Design review of an antibody Fv against a Thermoplasmatales nucleotidyl transferase domain protein

The starting design was an antibody Fv that sat across a target helix and reached onto a neighbouring strand and a second helix. Its target was a polymerase nucleotidyl transferase domain-containing protein from unclassified Thermoplasmatales, possibly a single domain of it. All structures and binding changes described here were computed predictions, and none was measured.

Target sequence: MELIVKRAIRRKWVFENLQDHLRNIKAVALKLDESAKVFIFGSVAKSGYLLSSDIDILIVTDIAPEVVISSLWKEGFSDPFEFHVRNKQFAELYRKEYGLTEV

Starting design: VH: EVQLQQSGAEIVRSGASVKLSCAASGFDLTDYNIHWVKQRPEQGLEWIGWIRDRRGATAYAPKFQGKATMTADTSSNTAYLQLSRLTSEDTAVYFCNGIMYEDGGILFDYWGQGTTLTVSS VL: DVLMTQTPLSLPVSLGDQASISCRSSQSLLSSNGNTYLEWYLQKPGQSPKLLIYKVSNRFSGVPDRFSGSGSGTDFTLKISRVEAEDLGVYYCFQDSYLPATFGGGTKLEIK

Predicted complex (target, then binder):
């Protein structure tokens, strides 16, 4: 199967099952840091998205970003997700710039 | 037809820098985690770090912080490993390894053929 | 860093033998997310490493069922039920539960 077609099928499946994926992403984050907060933002959060859109996820935690991101990737949360891992201070910049929806 | 093609052997003087390349064909580099691995002559494998090109996220083994710099160029579908302040300890074969995860498992695991770096005094 | 110790360093066998390779970590590889990211690789002479086993016991696609992985915590084992000529080379365990990721020192599977 061509990689382009396989990517499109995966993206469609993810978008059609987005809430289940978000719930599982939050579960991974909470296992790393029980006080973590997870938000969705960007075009997908506003229902103005295309299948080519990334799904922007903000994870608020003091855990090192590379630990969080690696854990999510190894559990299969890759394309189309875009992970932003920030501490509380930097997360405020996201609140000012974007509409955040808590997962 | 999926492959990771690494750049050819290099002989470089001590103290210089070198940039090794790892070109992906048959897949989009942005969908993969790219690991770099060092193997000194007659020795085992040593993990350098990984890069995920989507946002340029990286992790380095402490031994390679300040020594190695991993980058990626989406327009050429190529990952790079730059090594600085070369010494004889840097003489090794360097591998790139692309891993794609799906459904809690590893879906694809591709290795480049390795690039031999020789650091001359 | 997590130290990965493989035994034996060299394992001479006859074709058709069962082979068993041990990998021991300096700390538990059970990560905080509940998974154990322990992998096994084979590097044949003159070749790049190839993935055999991931997450302790899962065979990678295309890997013969004579390869099996087991273990937990700090103790892991790769078994080959019937060694074939194509299995000769150096086996490495690898952990990615904790940064930095680390390889074991290798076990050379060779003919007696």
């Amino acid at each position: 199967m061509e990689l382009i077609v396989k990517r499109a099928i995966r993206r469609k499946w993810v978008f059609e099952n987005l809430q289940d994926h978000l719930r599982n992403i939050k579960a991974v984050a909470l296992k790393l840091d029980e006080s973590a907060k997870v938000f969705i933002f960007g075009s997908v959060a506003k229902s103005g998205y295309l299948l080519s859109s990334d799904i922007d996820i903000l994870i608020v935690t003091d855990i090192a970003p590379e630990v969080v991101i690696s854990s999510l990737w190894k559990e299969g949360f890759s394309d189309p997700f875009e992970f932003h891992v920030r501490n509380k201070q930097f997360a405020e910049l996201y609140r000012k710039e974007y509409g955040l929806t808590e997962v | 037809e999926v492959q990771l093609q690494q750049s050819g052997a290099e002989i470089v003087r001590s103290g210089a820098s070198v940039k090794l390349s790892c070109a992906a064909s048959g897949f989009d580099l942005t969908d993969y985690n790219i690991h770099w691995v060092k193997q000194r002559p007659e020795q085992g494998l040593e993990w350098i770090g990984w890069i995920r090109d989507r946002r340029g996220a990286t992790a380095y083994a402490p031994k390679f912080q300040g020594k190695a710099t991993m980058t990626a160029d989406t327009s050429s579908n190529t990952a790079y490993l730059q090594l600085s302040r070369l010494t004889s300890e840097d003489t090794a074969v360097y591998f790139c390894n692309g891993i794609m995860y799906e459904d809690g498992g590893i879906l694809f695991d591709y290795w480049g053929q390795g690039t031999t770096l020789t650091v001359s005094s | 860093d997590v130290l990965m110790t493989q035994t034996p360093l060299s394992l001479p066998v006859s074709l058709g033998d069962q082979a068993s390779i041990s990998c021991r970590s300096s700390q538990s590889l059970l990560s905080s997310n509940g998974n154990t990211y322990l992998e096994w690789y084979l590097q044949k002479p003159g070749q790049s490493p190839k993935l055999l086993i991931y997450k302790v016991s899962n065979r990678f696609s295309g890997v013969p069922d004579r390869f099996s992985g087991s273990g937990s915590g700090t103790d892991f084992t790769l078994k080959i039920s019937r060694v074939e000529a194509e299995d000769l080379g150096v086996y490495y365990c690898f952990q990615d539960s904790y940064l930095p990721a680390t390889f074991g020192g290798g076990t050379k599977l060779e003919i007696k």

Binder residues are marked HC for the heavy chain or LC for the light chain, and unmarked residues belong to the target. Numbering runs sequentially along each chain and follows no antibody scheme.

At the centre, HC Asn33, HC Trp50, HC Arg52 and HC Tyr101 gathered around Trp73. The light chain met Lys74 and Glu75 on the same helix, largely through hydrogen bonds and salt bridges. HC Arg54 and HC Arg55 reached the acidic surface around Glu82, while HC Asp28 and HC Asp31 paired with Arg7. A script chose the swaps, and each mutant was built on and compared with the best design so far, called the incumbent.

LC Leu99Asp replaced a CDR-L3 leucine that rested against Glu66 and Val67. For this mutant, binding was expected to be weaker than the incumbent's, and the starting design stayed. The mutant could not be placed reliably on the target, but a carboxylate beside Glu66 would plausibly be repelled and would cover Val67 poorly.

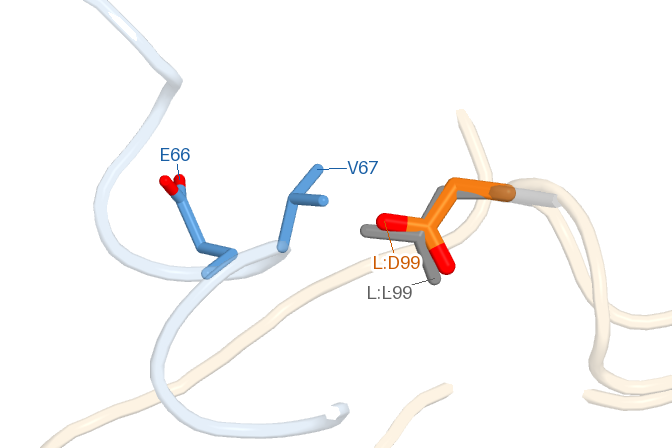
LC Leu99Asp beside Glu66 and Val67, with the old side chain in gray, the new one in orange and target residues in blue. Only one of the repeated predictions is pictured each time, with dashes for its possible hydrogen bonds; the text goes by what most predictions agree on, which may be fewer bonds.

HC Asn33Glu changed a CDR-H1 residue that lay against Trp73. With the glutamate in place, predicted binding fell, and the swap was dropped. No dependable arrangement of the complex emerged. Burying a longer, charged side chain against the indole ring may have been costly.

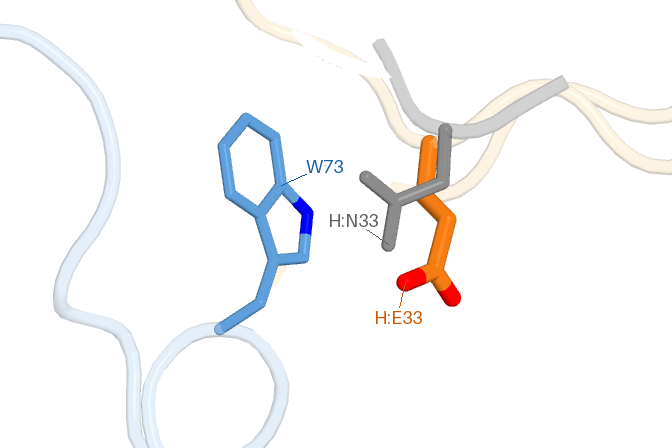
HC Asn33Glu next to Trp73.

HC Arg55Gly, HC Tyr101Gly and LC Tyr37Leu came together. In CDR-H2, HC Arg55 had formed a salt bridge with Glu82, touched His84 and hydrogen-bonded to the Phe83 backbone. HC Tyr101 in CDR-H3 had covered Trp73 and Lys74, and LC Tyr37 in CDR-L1 had touched Lys74 and hydrogen-bonded to Glu75. The modelled complex was likely looser than the incumbent's, and the swaps were discarded. Its geometry was uncertain, and any of the lost side chains could have mattered.

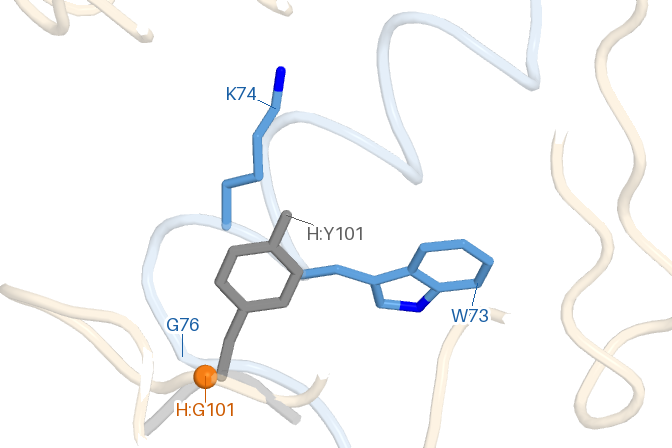
HC Tyr101Gly near Trp73, Lys74 and Gly76, with the mutant laid onto the earlier design's pose.

LC Asn33Leu altered a CDR-L1 asparagine that only grazed Lys31, Leu32, Ser71 and Glu75. The swap was predicted to benefit binding, and this mutant became the incumbent. The leucine settled against Val28, Lys31, Leu32 and Ser71, probably because this partly nonpolar patch between helices suited a hydrocarbon side chain better than an amide.

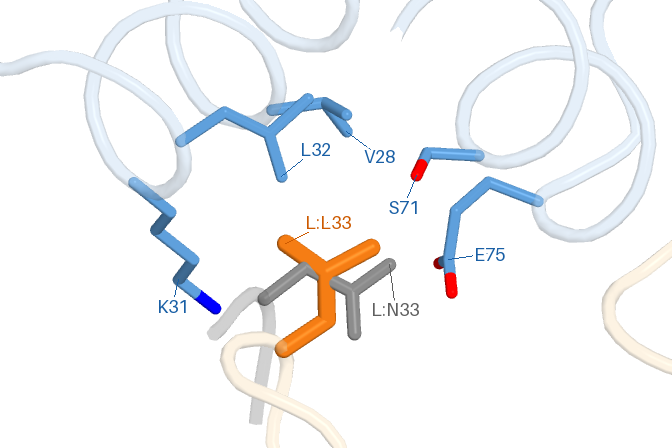
LC Asn33Leu among Val28, Lys31, Leu32, Ser71 and Glu75.

HC Asn33Asp was paired with HC Arg55Asn, changing a neighbour of Trp73 and the arginine that engaged Glu82 and His84. Computed binding worsened, so neither was kept. The new contacts could not be trusted. Charge beside Trp73 and loss of the Glu82 salt bridge were both plausible causes.

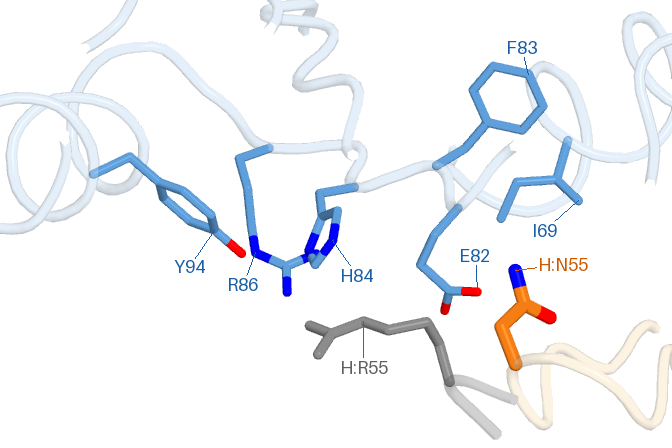
HC Arg55Asn with Glu82, Phe83, His84 and Arg86 nearby.

HC Asn33Phe came with LC Leu30Ser in CDR-L1. The asparagine had touched Trp73, whereas the leucine had no consistent target contact. Were the binder to take on both, the predicted result would be a large loss of binding, so the incumbent stood. The mutant had no well-defined placement. The phenyl ring may have crowded the centre, or the serine may have unsettled its own loop.

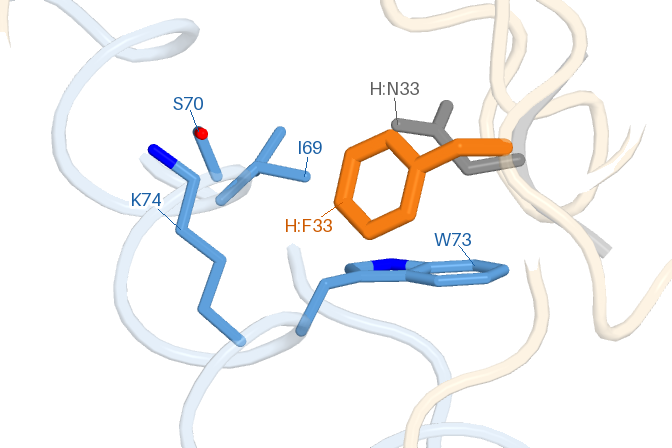
HC Asn33Phe near Ile69, Ser70, Trp73 and Lys74, superimposed on the earlier design's pose.

HC Asp31Val, HC Arg52Trp and HC Tyr101Trp changed each heavy-chain CDR at once. The aspartate had paired with Arg7 but sat against the like-charged Asp79. The arginine had touched Trp73, and the tyrosine both Trp73 and Lys74. For this mutant, binding was expected to be stronger than the incumbent's, and all three swaps were carried forward.

HC Val31 lay against Asp79, HC Trp52 reached Ile69, Ser78 and Phe83, and HC Trp101 kept the tyrosine's partners. Elsewhere, HC Glu102 gained a salt bridge to Arg10 and HC Arg54 lost its bridge to Glu82. Relief of charge repulsion and broader nonpolar burial probably helped, though no single swap could be credited.

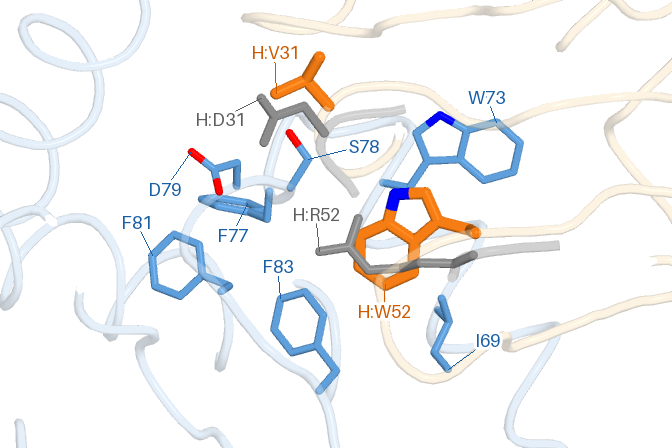
HC Arg52Trp and HC Asp31Val with Ile69, Trp73, Ser78, Asp79 and Phe83.

LC Leu99Met exchanged the leucine that by then leaned on Glu66. With methionine in place, modelled binding fell, and the leucine stayed. The methionine made no lasting contact with the target, although HC Trp50 picked up Ile69. The branched leucine perhaps held this edge better than a more flexible chain could.

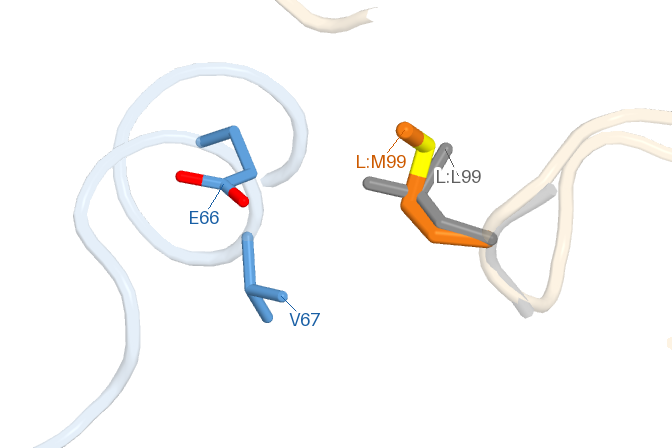
LC Leu99Met beside Glu66 and Val67.

HC Trp101His, LC Tyr37Phe and LC Asp96Glu all changed neighbours of Lys74. The tryptophan had also touched Trp73, the tyrosine had hydrogen-bonded to Glu75, and the CDR-L3 aspartate had held Lys74 by a salt bridge and a backbone hydrogen bond. The complex was predicted to be much looser than the incumbent's, and the set was rejected. Without a reliable structure, the smaller ring, the missing hydroxyl and the longer acid all remained suspects.

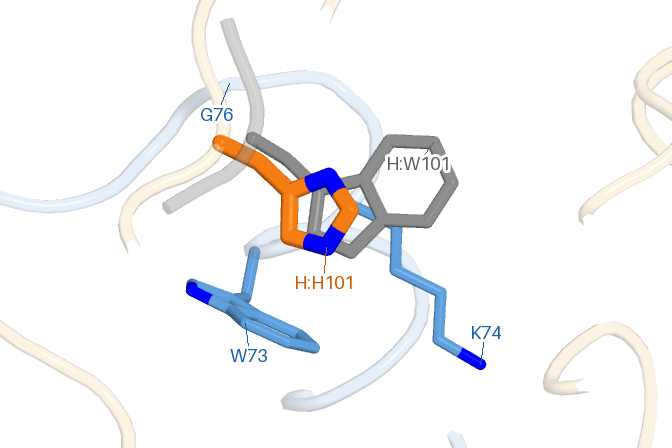
HC Trp101His near Trp73, Lys74 and Gly76.

HC Asn33Asp was then made alone, at the position adjoining Trp73. It was computed to be very harmful to binding and was not kept. The binding geometry was unresolved. Since aspartate nearly matches asparagine in size, the likely problem was its charge or the loss of the amide's hydrogen-bond donor, which also fitted the glutamate result.

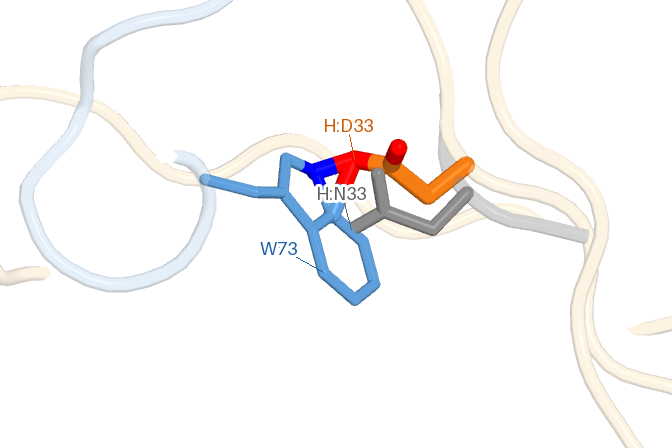
HC Asn33Asp next to Trp73.

HC Asn33Phe was combined with the reversion HC Trp52Arg. The asparagine had touched Trp73, and the tryptophan Ile69, Ser78 and Phe83. Predicted binding worsened, leaving the incumbent unchanged. HC Phe33 met Ser70 and Trp73, HC Arg52 returned to Trp73, and HC Trp101 lost its contact with that ring. A phenylalanine could thus be accommodated in this setting, but rearrangement around Trp73 or withdrawal from Ile69 and Phe83 may have outweighed its contacts.

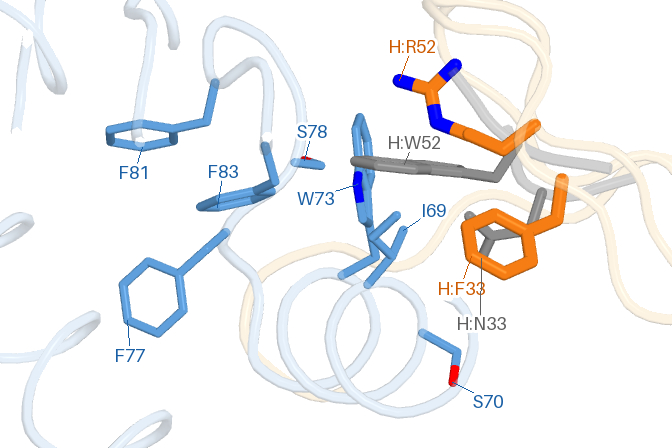
HC Trp52Arg and HC Asn33Phe with Ile69, Ser70, Trp73, Ser78 and Phe83.

HC Phe27Gly and LC Tyr37Phe changed a CDR-H1 ring resting on Leu3 and the tyrosine that met Lys74 and Glu75. Adopting both was predicted to bring a large loss of binding, so both were dropped. No trustworthy complex was obtained. Glycine may have loosened the loop, and phenylalanine could not hydrogen-bond to Glu75, but the effects could not be separated.

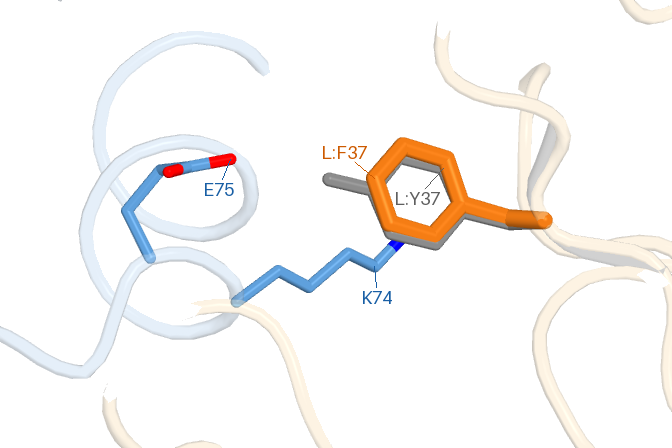
LC Tyr37Phe beside Lys74 and Glu75, laid onto the earlier design's pose.

HC Arg55Leu replaced the arginine that paired with Glu82, touched His84 and bonded to the Phe83 backbone, close to the like-charged Arg86. For this mutant, binding was expected to be far weaker, and the incumbent stayed. Its position on the target was uncertain, but a leucine side chain could supply neither the salt bridge nor the hydrogen bond, which probably mattered.

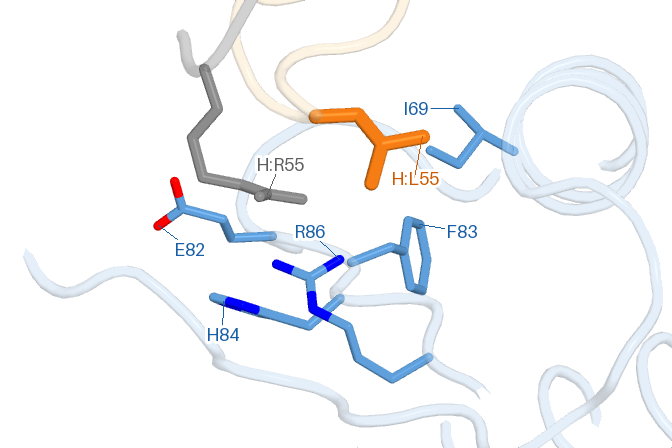
HC Arg55Leu near Glu82, Phe83, His84 and Arg86, superimposed on the earlier design's pose.

HC Arg55Tyr put an aromatic ring at the same site along Glu82, Phe83 and His84. With tyrosine in place, computed binding fell sharply, and the arginine was retained. Again the contacts were unresolved. Together with the other replacements here, this suggested that bulk or a neutral polar group could not stand in for a long, positive side chain.

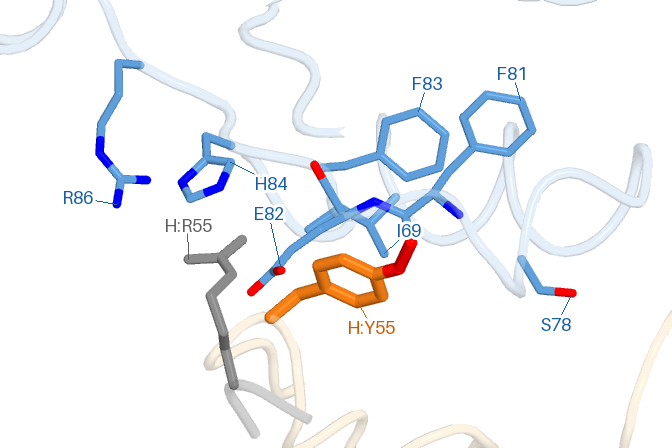
HC Arg55Tyr with Ile69, Glu82, Phe83, His84 and Arg86.

LC Ser97His enlarged a CDR-L3 serine that only brushed Lys74. The swap was predicted to be very harmful and was discarded. No reliable placement emerged, and the serine's slight contact did not explain so large a loss. The ring might have disturbed the adjacent LC Asp96.

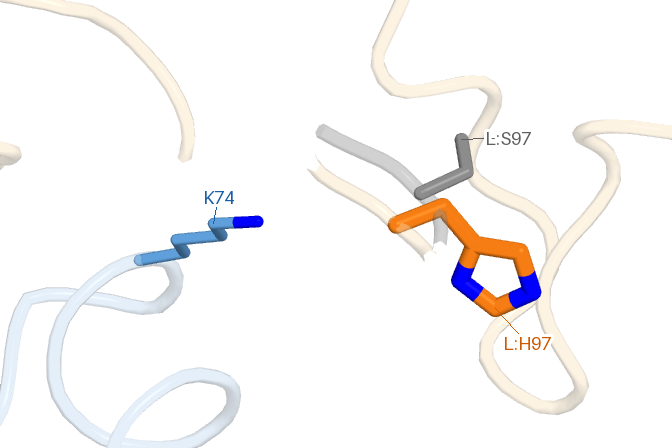
LC Ser97His beside Lys74.

HC Arg54Glu reversed the charge of a CDR-H2 residue that paired with the target's Asp54 while lying near Arg7 and Arg11. Modelled binding worsened greatly, and the incumbent stood. Although the complex was poorly defined, the result suggested that complementing Asp54, with Asp79 nearby, mattered more than easing repulsion from the target's arginines.

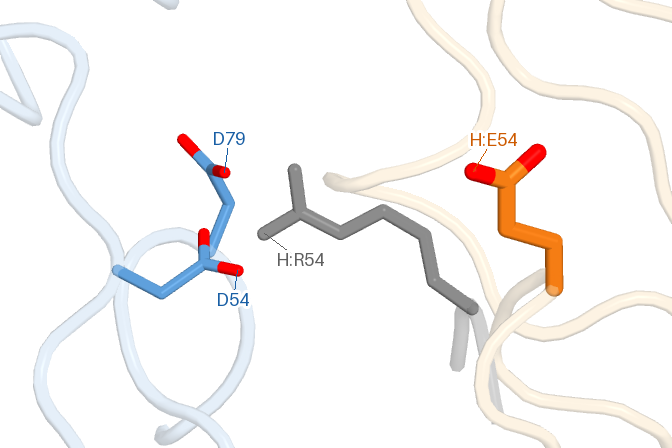
HC Arg54Glu near the target's Asp54 and Asp79.

HC Phe27Tyr added a hydroxyl to the ring resting on Leu3. Were the binder to take it on, the expected result would be improved binding, and this mutant became the incumbent. The tyrosine itself only skimmed Leu3, but HC Tyr32 now met that residue, HC Trp50 reached Ile69 and LC Leu33 touched Glu75. LC Asp96 lost its close packing against Lys74. The gain may have come from a small resettling of the interface, since the tyrosine's own contact did not account for it.

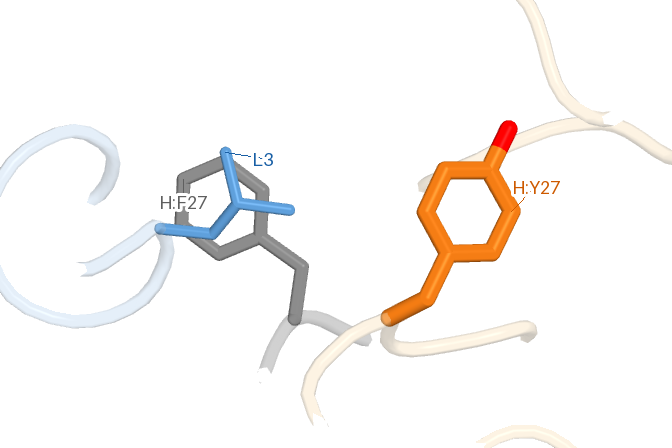
HC Phe27Tyr next to Leu3.

HC Ala57Lys was paired with LC Asn35Ala. The CDR-H2 alanine had scarcely reached Ile69, and the CDR-L1 asparagine had hydrogen-bonded to Glu75. The modelled complex was likely tighter than the incumbent's, and both swaps were kept. HC Lys57 lay along Ile69 and hydrogen-bonded to the Phe83 backbone, while LC Ala35 had no consistent contact and HC Arg55 no longer rested against Glu82 or His84. A long aliphatic chain ending in an amine plausibly suited a nonpolar surface beside a strand edge, but neither swap was tested alone.

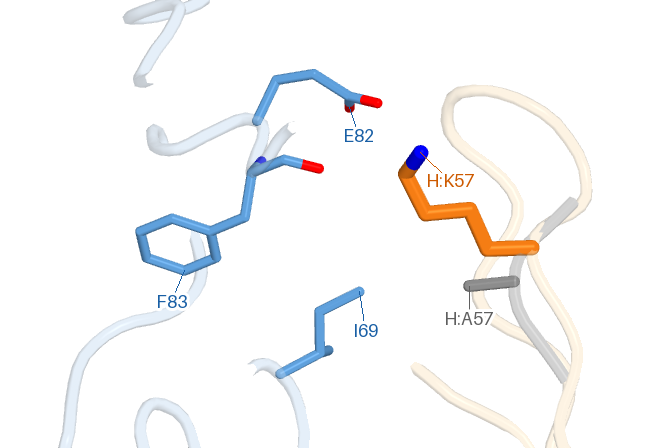
HC Ala57Lys with Ile69, Glu82 and Phe83.

That mutant was the best design overall, with a confidently modelled interface and predicted binding far better than the starting design's. It carried HC Phe27Tyr, HC Asp31Val, HC Arg52Trp, HC Ala57Lys, HC Tyr101Trp, LC Asn33Leu and LC Asn35Ala.

Final design: VH: EVQLQQSGAEIVRSGASVKLSCAASGYDLTVYNIHWVKQRPEQGLEWIGWIWDRRGKTAYAPKFQGKATMTADTSSNTAYLQLSRLTSEDTAVYFCNGIMWEDGGILFDYWGQGTTLTVSS VL: DVLMTQTPLSLPVSLGDQASISCRSSQSLLSSLGATYLEWYLQKPGQSPKLLIYKVSNRFSGVPDRFSGSGSGTDFTLKISRVEAEDLGVYYCFQDSYLPATFGGGTKLEIK

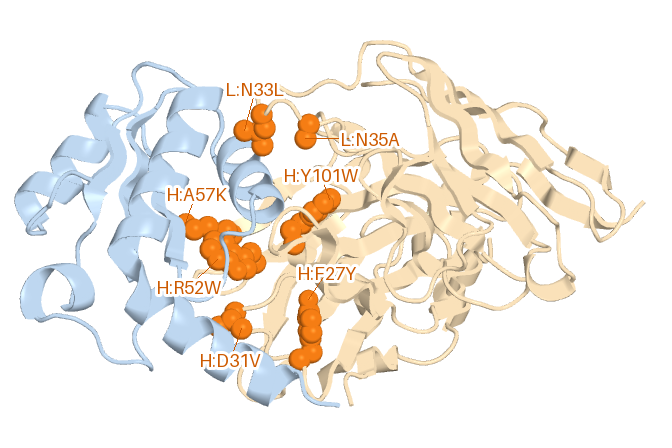
The whole final complex, with the target in pale blue, the binder in pale orange and side chains that differ from the start as orange spheres.

The predictions favored an aromatic centre over Ile69, Trp73, Lys74 and Phe83, supplied by HC Trp50, HC Trp52 and HC Trp101, with the small, neutral HC Asn33 beside Trp73. Around it they favored leucine at LC 33 for the patch around Leu32, leucine at LC 99 against Glu66 and Val67, and tyrosine at HC 27, which in the final complex joined HC Val2, HC Tyr32 and HC Phe108 around Leu3. The uncharged HC Val31 beside Asp79 and the long HC Lys57 reaching the Phe83 backbone also belonged to improved designs, though, like the two new tryptophans, they were introduced only in combinations.

Among polar contacts, the predictions favored keeping HC Arg54 opposite Asp54 and Glu82. The best design also paired HC Asp28 with Arg7 and HC Glu102 with Arg10, and it retained LC Tyr37 and LC Asp96 at Lys74 and Glu75, although none of these was tested in isolation. Arginine was preferred at HC 55 in every comparison, but it was no longer among the final contacts, so its value alongside HC Lys57 remained open. The predictions argued against acids at HC 33, HC 54 and LC 99, methionine at LC 99, histidine at LC 97, and combinations that put phenylalanine at HC 33 or trimmed the aromatic side chains around Trp73 and Lys74.